Designing a minibinder for a BTB domain-containing protein

The target is a BTB domain-containing protein from a bony vertebrate. Its site spans strands bearing Ile9, Glu11 and Gln17 through Arg22, helices bearing Arg7, Phe61, Arg64 and Arg71, and nearby loops.

Target sequence: PASHASREIVELNVGGQVYVTRRCTVVSVRDSLLWRMFSQQQPSELPRDSKGRFFLDRDGFLFRYILDYLRDLQLVLPEHFPERSRLQREAEYFQLPDLARPVKLDQGLHSEHVRLM

Starting binder, 94 residues: SEREREFERYLEELERENREARERNLDELKELLEEGGEGSAAERLYRAYERYVYDFLDAYRRWQENPGAREEFERARRALREFQRRAERILRRR

A model of the two together, with the target as the first chain:
Amino acid sequence: PASHASREIVELNVGGQVYVTRRCTVVSVRDSLLWRMFSQQQPSELPRDSKGRFFLDRDGFLFRYILDYLRDLQLVLPEHFPERSRLQREAEYFQLPDLARPVKLDQGLHSEHVRLM
Amino acid sequence: SEREREFERYLEELERENREARERNLDELKELLEEGGEGSAAERLYRAYERYVYDFLDAYRRWQENPGAREEFERARRALREFQRRAERILRRR
């Protein structure tokens, strides 16, 4: 599904933080919120900032982890990451159920918390 | 206090400098991504840059919340600036 859009670049403004990525990444998880927003050929009805970037009124700092998940379909967090509950809420907002599953919030656990299906 | 005001001005300047540098590199990286394909060296360079930027921003936010985190912030800032200089050489189209 990504082959036709593999070179198309999307600019996202998430709470003031600008992200540049490929459209195929943004739609990589079927039935996610971003998949619904960007799967259409012309997502012109989506909100935009003053520079024409697609605007998402969400936490821009946490979005880096959402985007990394969409790129690799795995969650890797830094050793010290106290915002696990907040990230879980963002994953729920973006309708990413595999990402939204509880992640251990103990800073001493550095193993990946990728859900095995 | 005067020290607190100096600290606030220092932070504002760093954020402005980071935003300006990010915008310059972002335009060049967008052009490179348009030329390269998925999984390309250009994409890997962009993802590395993005990681340094967001590590810096995370460290900055943590320092705002915890003054004792200054050393982590300074390390992240230095790493980002070092990467930016290396990336500029690469972005001259080797």
């Amino acid at each position: 599904p990504a082959s036709h859009a593999s070179r198309e670049i999307v600019e996202l403004n998430v709470g003031g933080q600008v992200y540049v990525t490929r459209r195929c990444t943004v739609v990589s998880v079927r039935d996610s919120l971003l998949w619904r927003m960007f799967s259409q050929q012309q997502p012109s009805e989506l909100p935009r900032d003053s520079k024409g970037r697609f605007f998402l009124d969400r936490d821009g700092f946490l979005f880096r982890y959402i985007l990394d998940y969409l790129r690799d379909l795995q969650l890797v967090l830094p050793e010290h990451f106290p915002e696990r509950s907040r990230l879980q809420r963002e994953a729920e907002y973006f309708q990413l159920p595999d990402l939204a599953r509880p992640v251990k919030l103990d800073q001493g656990l550095h193993s990946e918390h990728v859900r095995l299906m | 206090s005067e020290r607190e005001r100096e600290f606030e001005r220092y932070l504002e300047e760093l954020e402005r400098e980071n935003r300006e540098a990010r915008e310059r590199n972002l335009d060049e990286l967008k052009e490179l991504l348009e030329e390269g394909g998925e999984g390309s060296a250009a994409e890997r360079l962009y993802r590395a840059y993005e990681r340094y930027v967001y590590d810096f921003l995370d460290a900055y936010r943590r320092w705002q919340e915890n003054p004792g985190a200054r050393e982590e912030f300074e390390r992240a800032r230095r790493a980002l600036r070092e990467f930016q200089r290396r990336a500029e050489r690469i972005l001259r189209r080797r």

All structures here are predicted, and each effect comes from comparing modelled interfaces, with nothing measured. Each variant is built on and judged against the incumbent, the best design so far.

1. Binder Val53, in helix 2, has no steady contact with the target. What does Val53→Tyr do? Predicted affinity rises, and the variant becomes the incumbent. The tyrosine grazes target Gln17, so its extra length may bridge a gap that valine cannot.

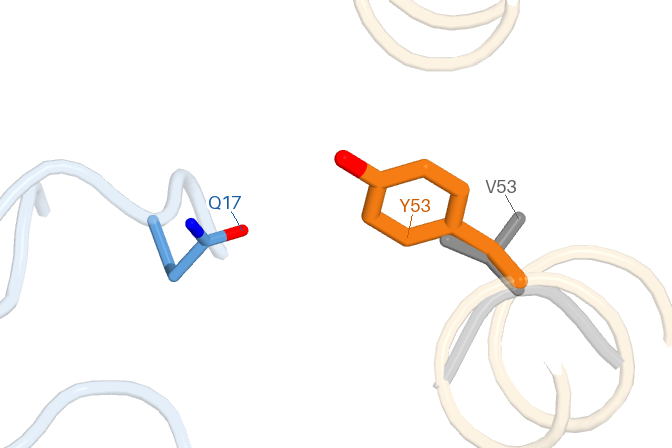
Val53→Tyr beside target Gln17, with the old side chain gray, the new one orange and target residues blue, as in all close-ups. The close-ups each come from a single predicted structure, whose polar contacts are dashed; the description keeps to bonds found in a majority of the models.

2. The backbone of binder loop residue Gly37 hydrogen-bonds to target Arg22. How does Gly37→Tyr fare? It ranks worse. The tyrosine finds no lasting contact, and the backbone bonds from this position and from binder Glu35 to target Arg7 disappear. The loop may need a shape that glycine adopts more easily.

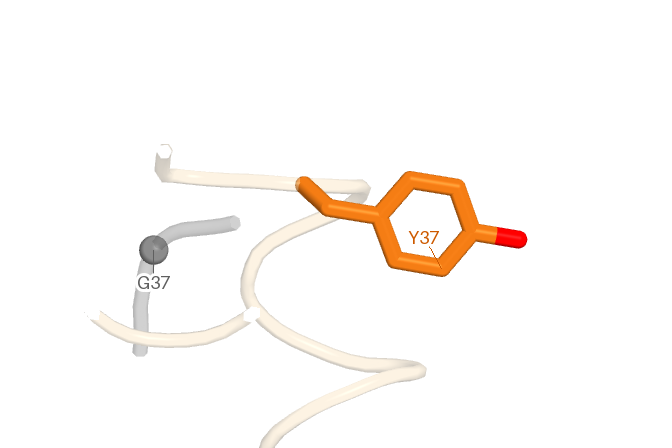
Gly37→Tyr, with the old binder laid onto the new pose and no target residue close enough to draw.

3. Next door, binder Gly36 brushes target Arg7 and Arg22. What follows from Gly36→Ser? The swap is predicted to be neutral, and the incumbent stays. The serine backbone bonds to target Arg22 while binder Glu35 loses its bond to target Arg7, possibly an even trade.

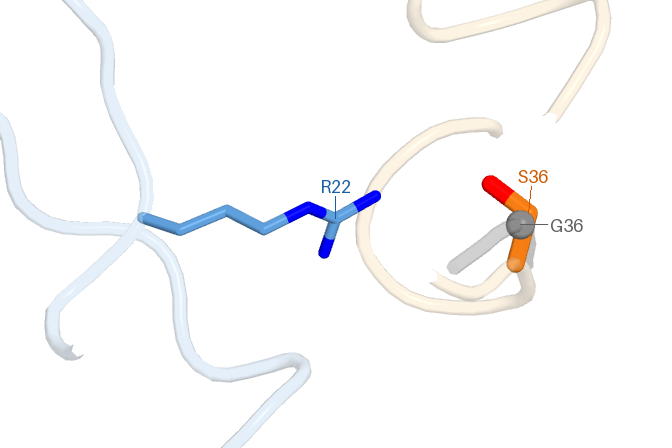
Gly36→Ser with target Arg22.

4. In helix 2, binder Tyr54 packs against target Tyr19 and Arg64, hydrogen-bonds to the backbone of target Val18, and bonds to Arg64 through its own backbone. What is the effect of Tyr54→Lys? The calculation disfavors it. Lysine keeps the packing and the Arg64 bond, but the Val18 bond goes, as does binder Glu35's bond to target Arg7. An aromatic ring with a hydroxyl probably suits this arginine-flanked spot better than another positive charge.

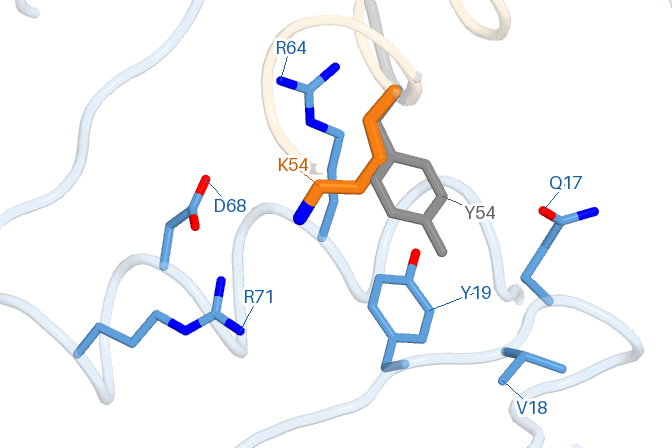
Tyr54→Lys amid target Gln17, Val18, Tyr19, Arg64, Asp68 and Arg71.

5. Binder Tyr46, also in helix 2, rests on target Val20 and hydrogen-bonds to its backbone. Where does Tyr46→Arg rank? It comes out about level and is not kept. The pose shifts, placing the arginine near the like-charged target Arg71, while binder Arg47 leaves that residue and binder Gly37 loses its bond to target Arg22. New packing by binder Glu23 on target Val18 and binder Lys30 on target Ile9 may compensate.

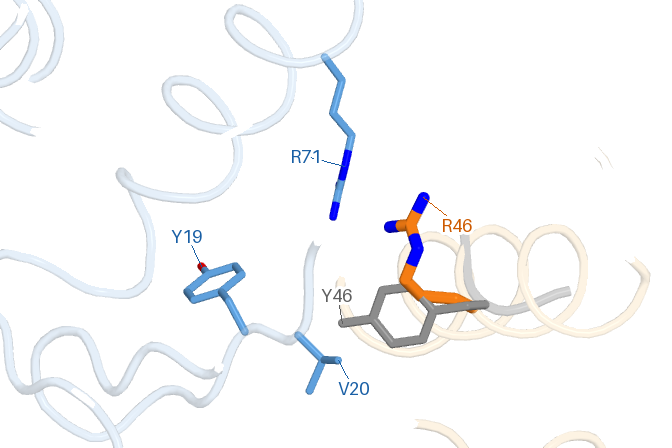
Tyr46→Arg with target Tyr19, Val20 and Arg71.

6. At the end of helix 1, binder Glu35 bonds through its backbone to target Arg7, and binder Gly36 lightly touches target Arg7 and Arg22. What happens with Glu35→Arg plus Gly36→Lys? Predicted affinity falls. Neither new residue holds a contact, though binder Tyr54 gains packing on target Gln17. Positive charges facing arginines are a plausible cause, but the swaps cannot be judged separately.

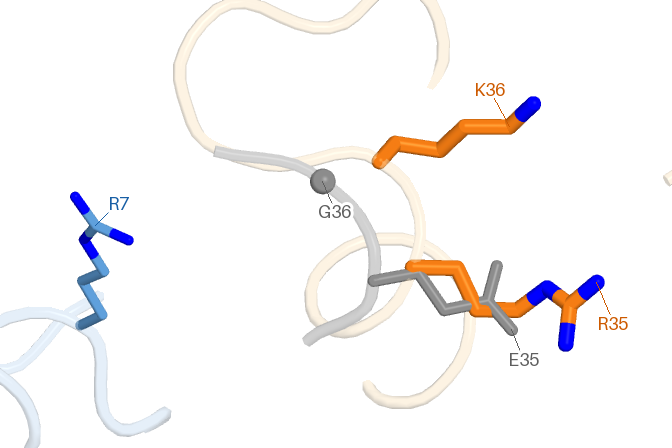
Glu35→Arg and Gly36→Lys with target Arg7.

7. In helix 1, binder Glu23 skims target Val18, Lys51 and Arg53, and binder Glu34 lies against target Ile9. How do Glu23→Asp and Glu34→Gln perform together? The pair ranks lower. In a shifted pose, Gln34 still meets Ile9 and binder Leu33 gains packing on target Arg22, but Asp23 loses touch and binder Arg22 gives up its bond to target Val18. Aspartate may be too short, although either swap could be responsible.

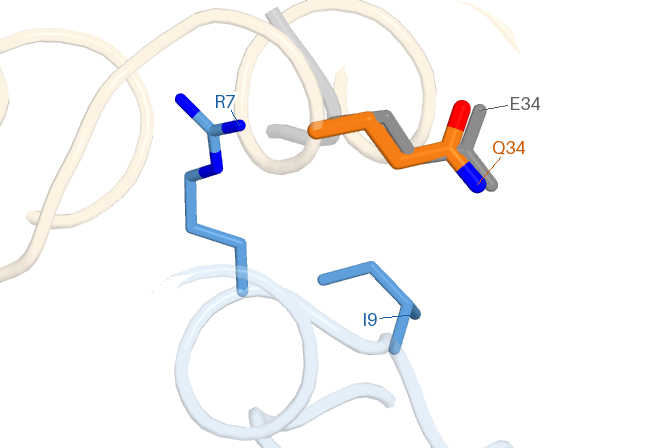
Glu34→Gln with target Arg7 and Ile9.

8. Binder Leu33, in helix 1, packs against target Ile9 and bonds through its backbone to target Arg22, while binder Arg75, in helix 3, has no regular target partner. What comes of Leu33→Ala with Arg75→Lys? The variant is strongly disfavored by the calculation, which cannot place the binder reliably. Losing leucine's hydrophobic bulk is the likelier cause, though it is not tested alone.

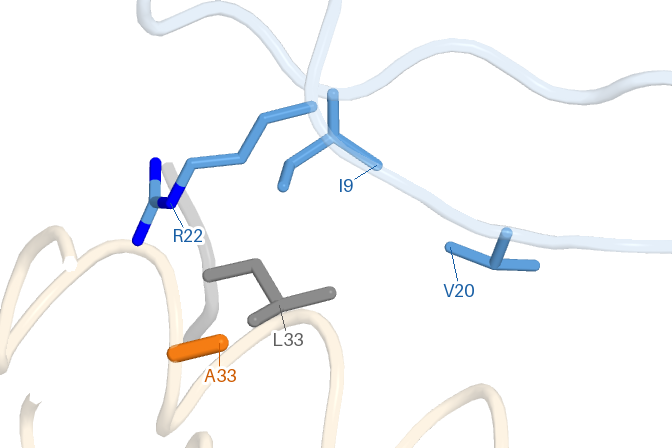
Leu33→Ala with target Ile9, Val20 and Arg22.

9. The binder's own Arg22, in helix 1, hydrogen-bonds to the backbone of target Val18, and binder Arg62, in helix 2, just reaches target His80. What do Arg22→Phe and Arg62→Leu bring? Together they are predicted to be beneficial, and both are carried forward. Phe22 only grazes Val18 and Leu62 has no steady contact, but binder Glu23 now packs on Val18. Shedding positive charge near an arginine-rich site may help, though neither swap can be credited alone.

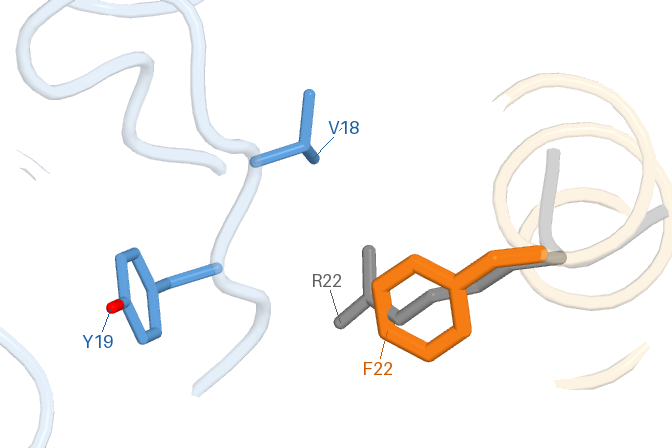
Arg22→Phe with target Val18 and Tyr19.

10. In helix 2, binder Asp55 forms a salt bridge with target Arg64, and binder Glu65 sits near the like-charged target Glu83. How does the calculation treat Asp55→Ser with Glu65→Lys? It ranks the variant worse. Lys65 makes a salt bridge with Glu83, but Ser55 leaves Arg64. The lost bridge, more central to the site, may matter more than the new one.

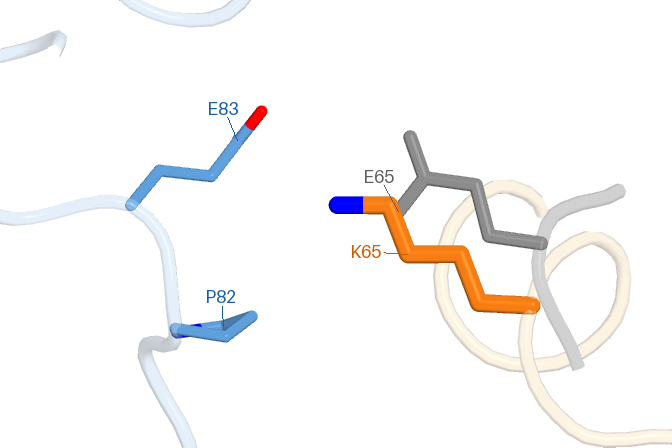
Glu65→Lys with target Pro82 and Glu83.

11. Binder Ala69 lies in a loop and makes no consistent target contact. Does Ala69→Arg change anything? Predicted affinity is essentially unchanged, so alanine stays. The arginine finds no partner either, as expected for a position away from the interface.

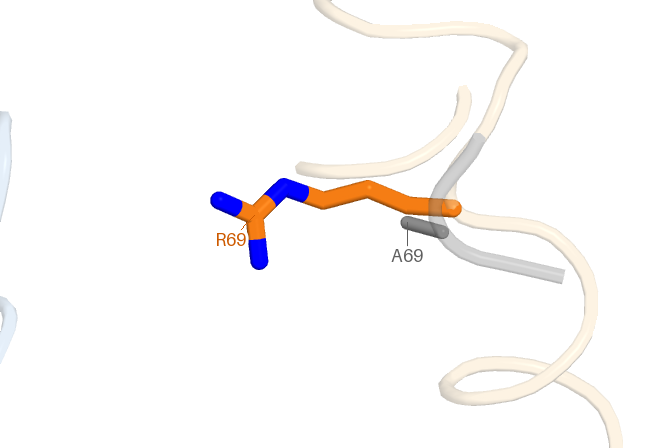
Ala69→Arg, with no target residue near enough to draw.

12. Binder Glu35 now only brushes target Arg7, and binder Arg51, in helix 2, does the same to target Arg64. What results from Glu35→Met and Arg51→Met? Predicted affinity falls sharply. Met51 packs on target His113 and bonds through its backbone to Arg64, and binder Lys30 gains packing on target Ile9, but Met35 touches nothing steadily. Binder Glu23 also loses its salt bridge to target Arg53, and binder Gly37 its bond to target Arg22. Those losses may outweigh the gains, with the blame unassigned between the swaps.

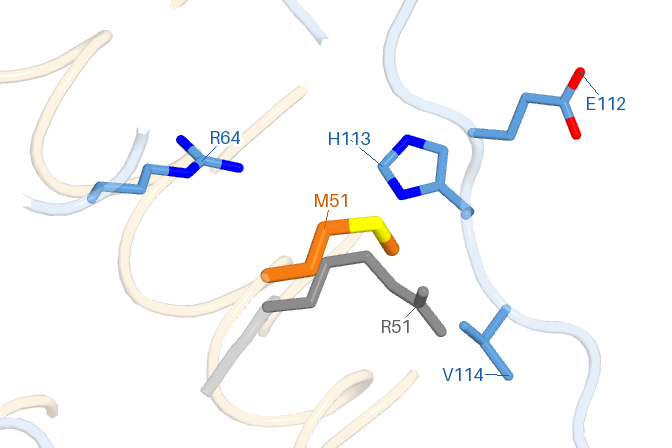
Arg51→Met with target Arg64, Glu112, His113 and Val114.

13. In the present incumbent, binder Gly36 has no steady target contact. What does Gly36→Trp do to the loop? The swap is predicted to be highly deleterious, and no dependable pose emerges. Since serine is tolerated here, tryptophan's bulk may be what disturbs the loop or its fit.

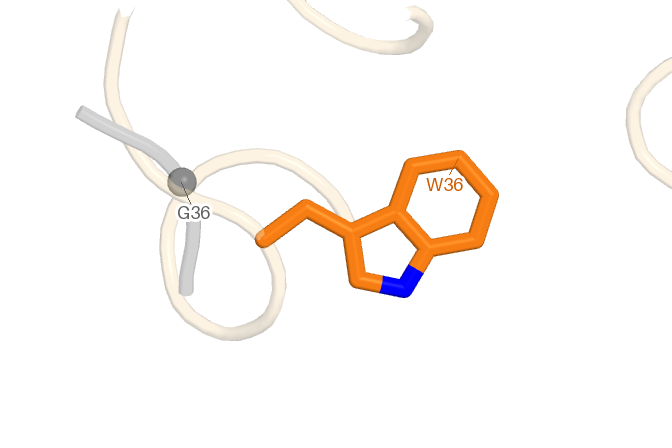
Gly36→Trp, with the variant laid onto the earlier design's pose and no target residue within drawing range.

14. Binder Leu32, late in helix 1, makes no lasting contact with the target. How does Leu32→Pro fare? It ranks higher and becomes the incumbent. Proline makes no contact either. Binder Lys30 gains packing on target Ile9 as binder Leu33 loses it, and binder Arg61 loses a salt bridge to target Asp59. Proline may reshape the end of the helix, but the contacts do not explain the gain.

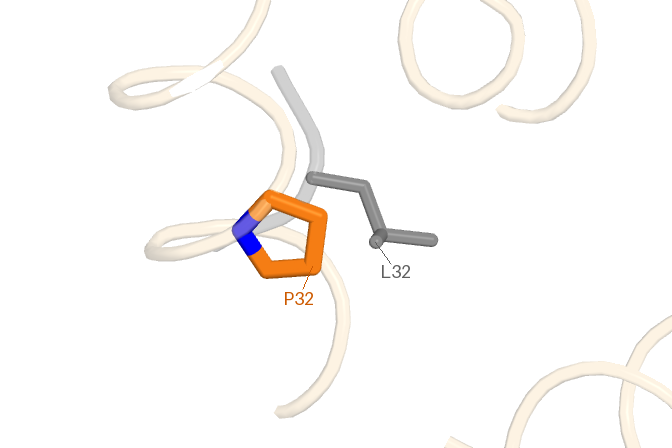
Leu32→Pro, with no target residue close enough to show.

15. Binder Leu33 retains its backbone bond to target Arg22, and binder Tyr46 still packs on and hydrogen-bonds to target Val20. What about Leu33→Met with Tyr46→Ala? The variant ranks far worse. The pose moves, both positions lose contact, and binder Leu26 and Glu34 come away from target Val18 and Ile9, respectively. Arginine is tolerated at 46, so the trouble may be alanine's small size, the loss of Leu33, or both.

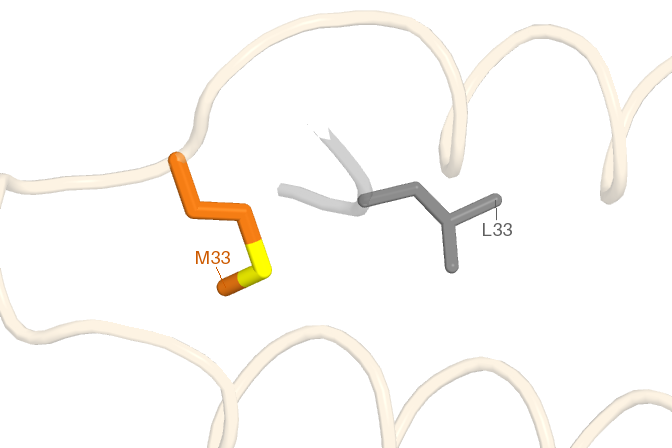
Leu33→Met, with the old binder laid onto the new pose and no target residue near enough to draw.

16. Binder Phe22 lightly touches target Val18, and binder Leu62 now packs against target His80. What happens when Phe22→Arg and Leu62→Arg restore the starting residues? Predicted affinity drops steeply. Binder Arg22 regains its bond to the Val18 backbone and binder Leu33 returns to target Ile9, but Arg62 leaves His80. Binder Leu26, Lys30 and Tyr54 also lose packing on target Val18, Ile9 and Gln17, respectively. This supports the hydrophobic pair without separating its members.

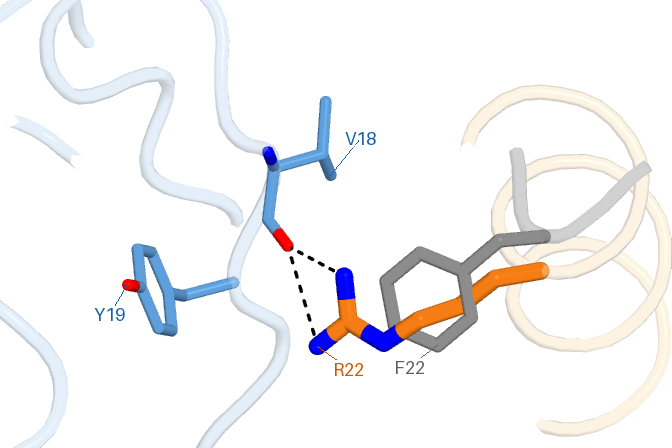
Phe22→Arg with target Val18 and Tyr19.

The best design overall is variant 14, which carries Arg22→Phe, Leu32→Pro, Val53→Tyr and Arg62→Leu. It ranks far better than the start, and its interface is predicted with confidence.

Final binder: SEREREFERYLEELERENREAFERNLDELKEPLEEGGEGSAAERLYRAYERYYYDFLDAYRLWQENPGAREEFERARRALREFQRRAERILRRR

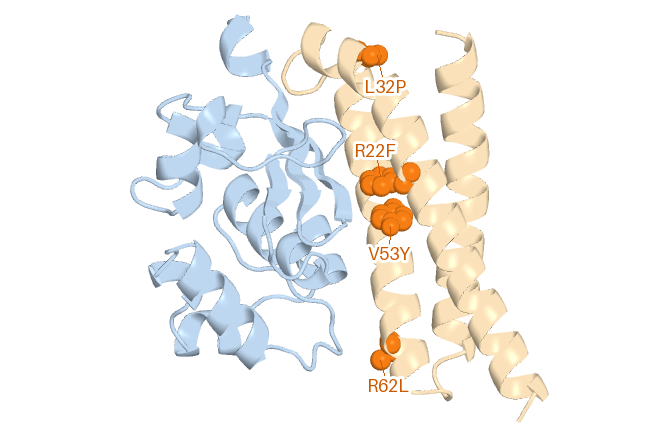
The whole final complex, with the target pale blue, the binder pale orange and side chains that differ from the start as orange spheres.

Along the target's strand from Gln17 to Val20, the predictions favor large side chains that can pack and hydrogen-bond. Binder Tyr53 ends up bonded to target Gln17, binder Tyr54 engages target Val18 and Tyr19, and binder Tyr46 covers target Val20, though arginine there ranks similarly. They also favor phenylalanine at binder position 22 with leucine at 62, and proline at 32.

The target's basic residues are met by binder acids: Glu23 pairs with target Arg53, Glu43 with target Arg22, Glu50 with target Arg71, and Asp55 and Asp58 with target Arg64. Of these, only Glu23 and Asp55 are varied, each alongside another swap, so their individual worth is uncertain.

Near target Arg7, Ile9 and Arg22, the predictions favor keeping binder Leu33 and Glu35, also tested only in pairs, with a small residue at 36 and glycine at 37. They weigh against bulky residues in that loop, lysine at binder position 54, and arginines at binder positions 22 and 62 together.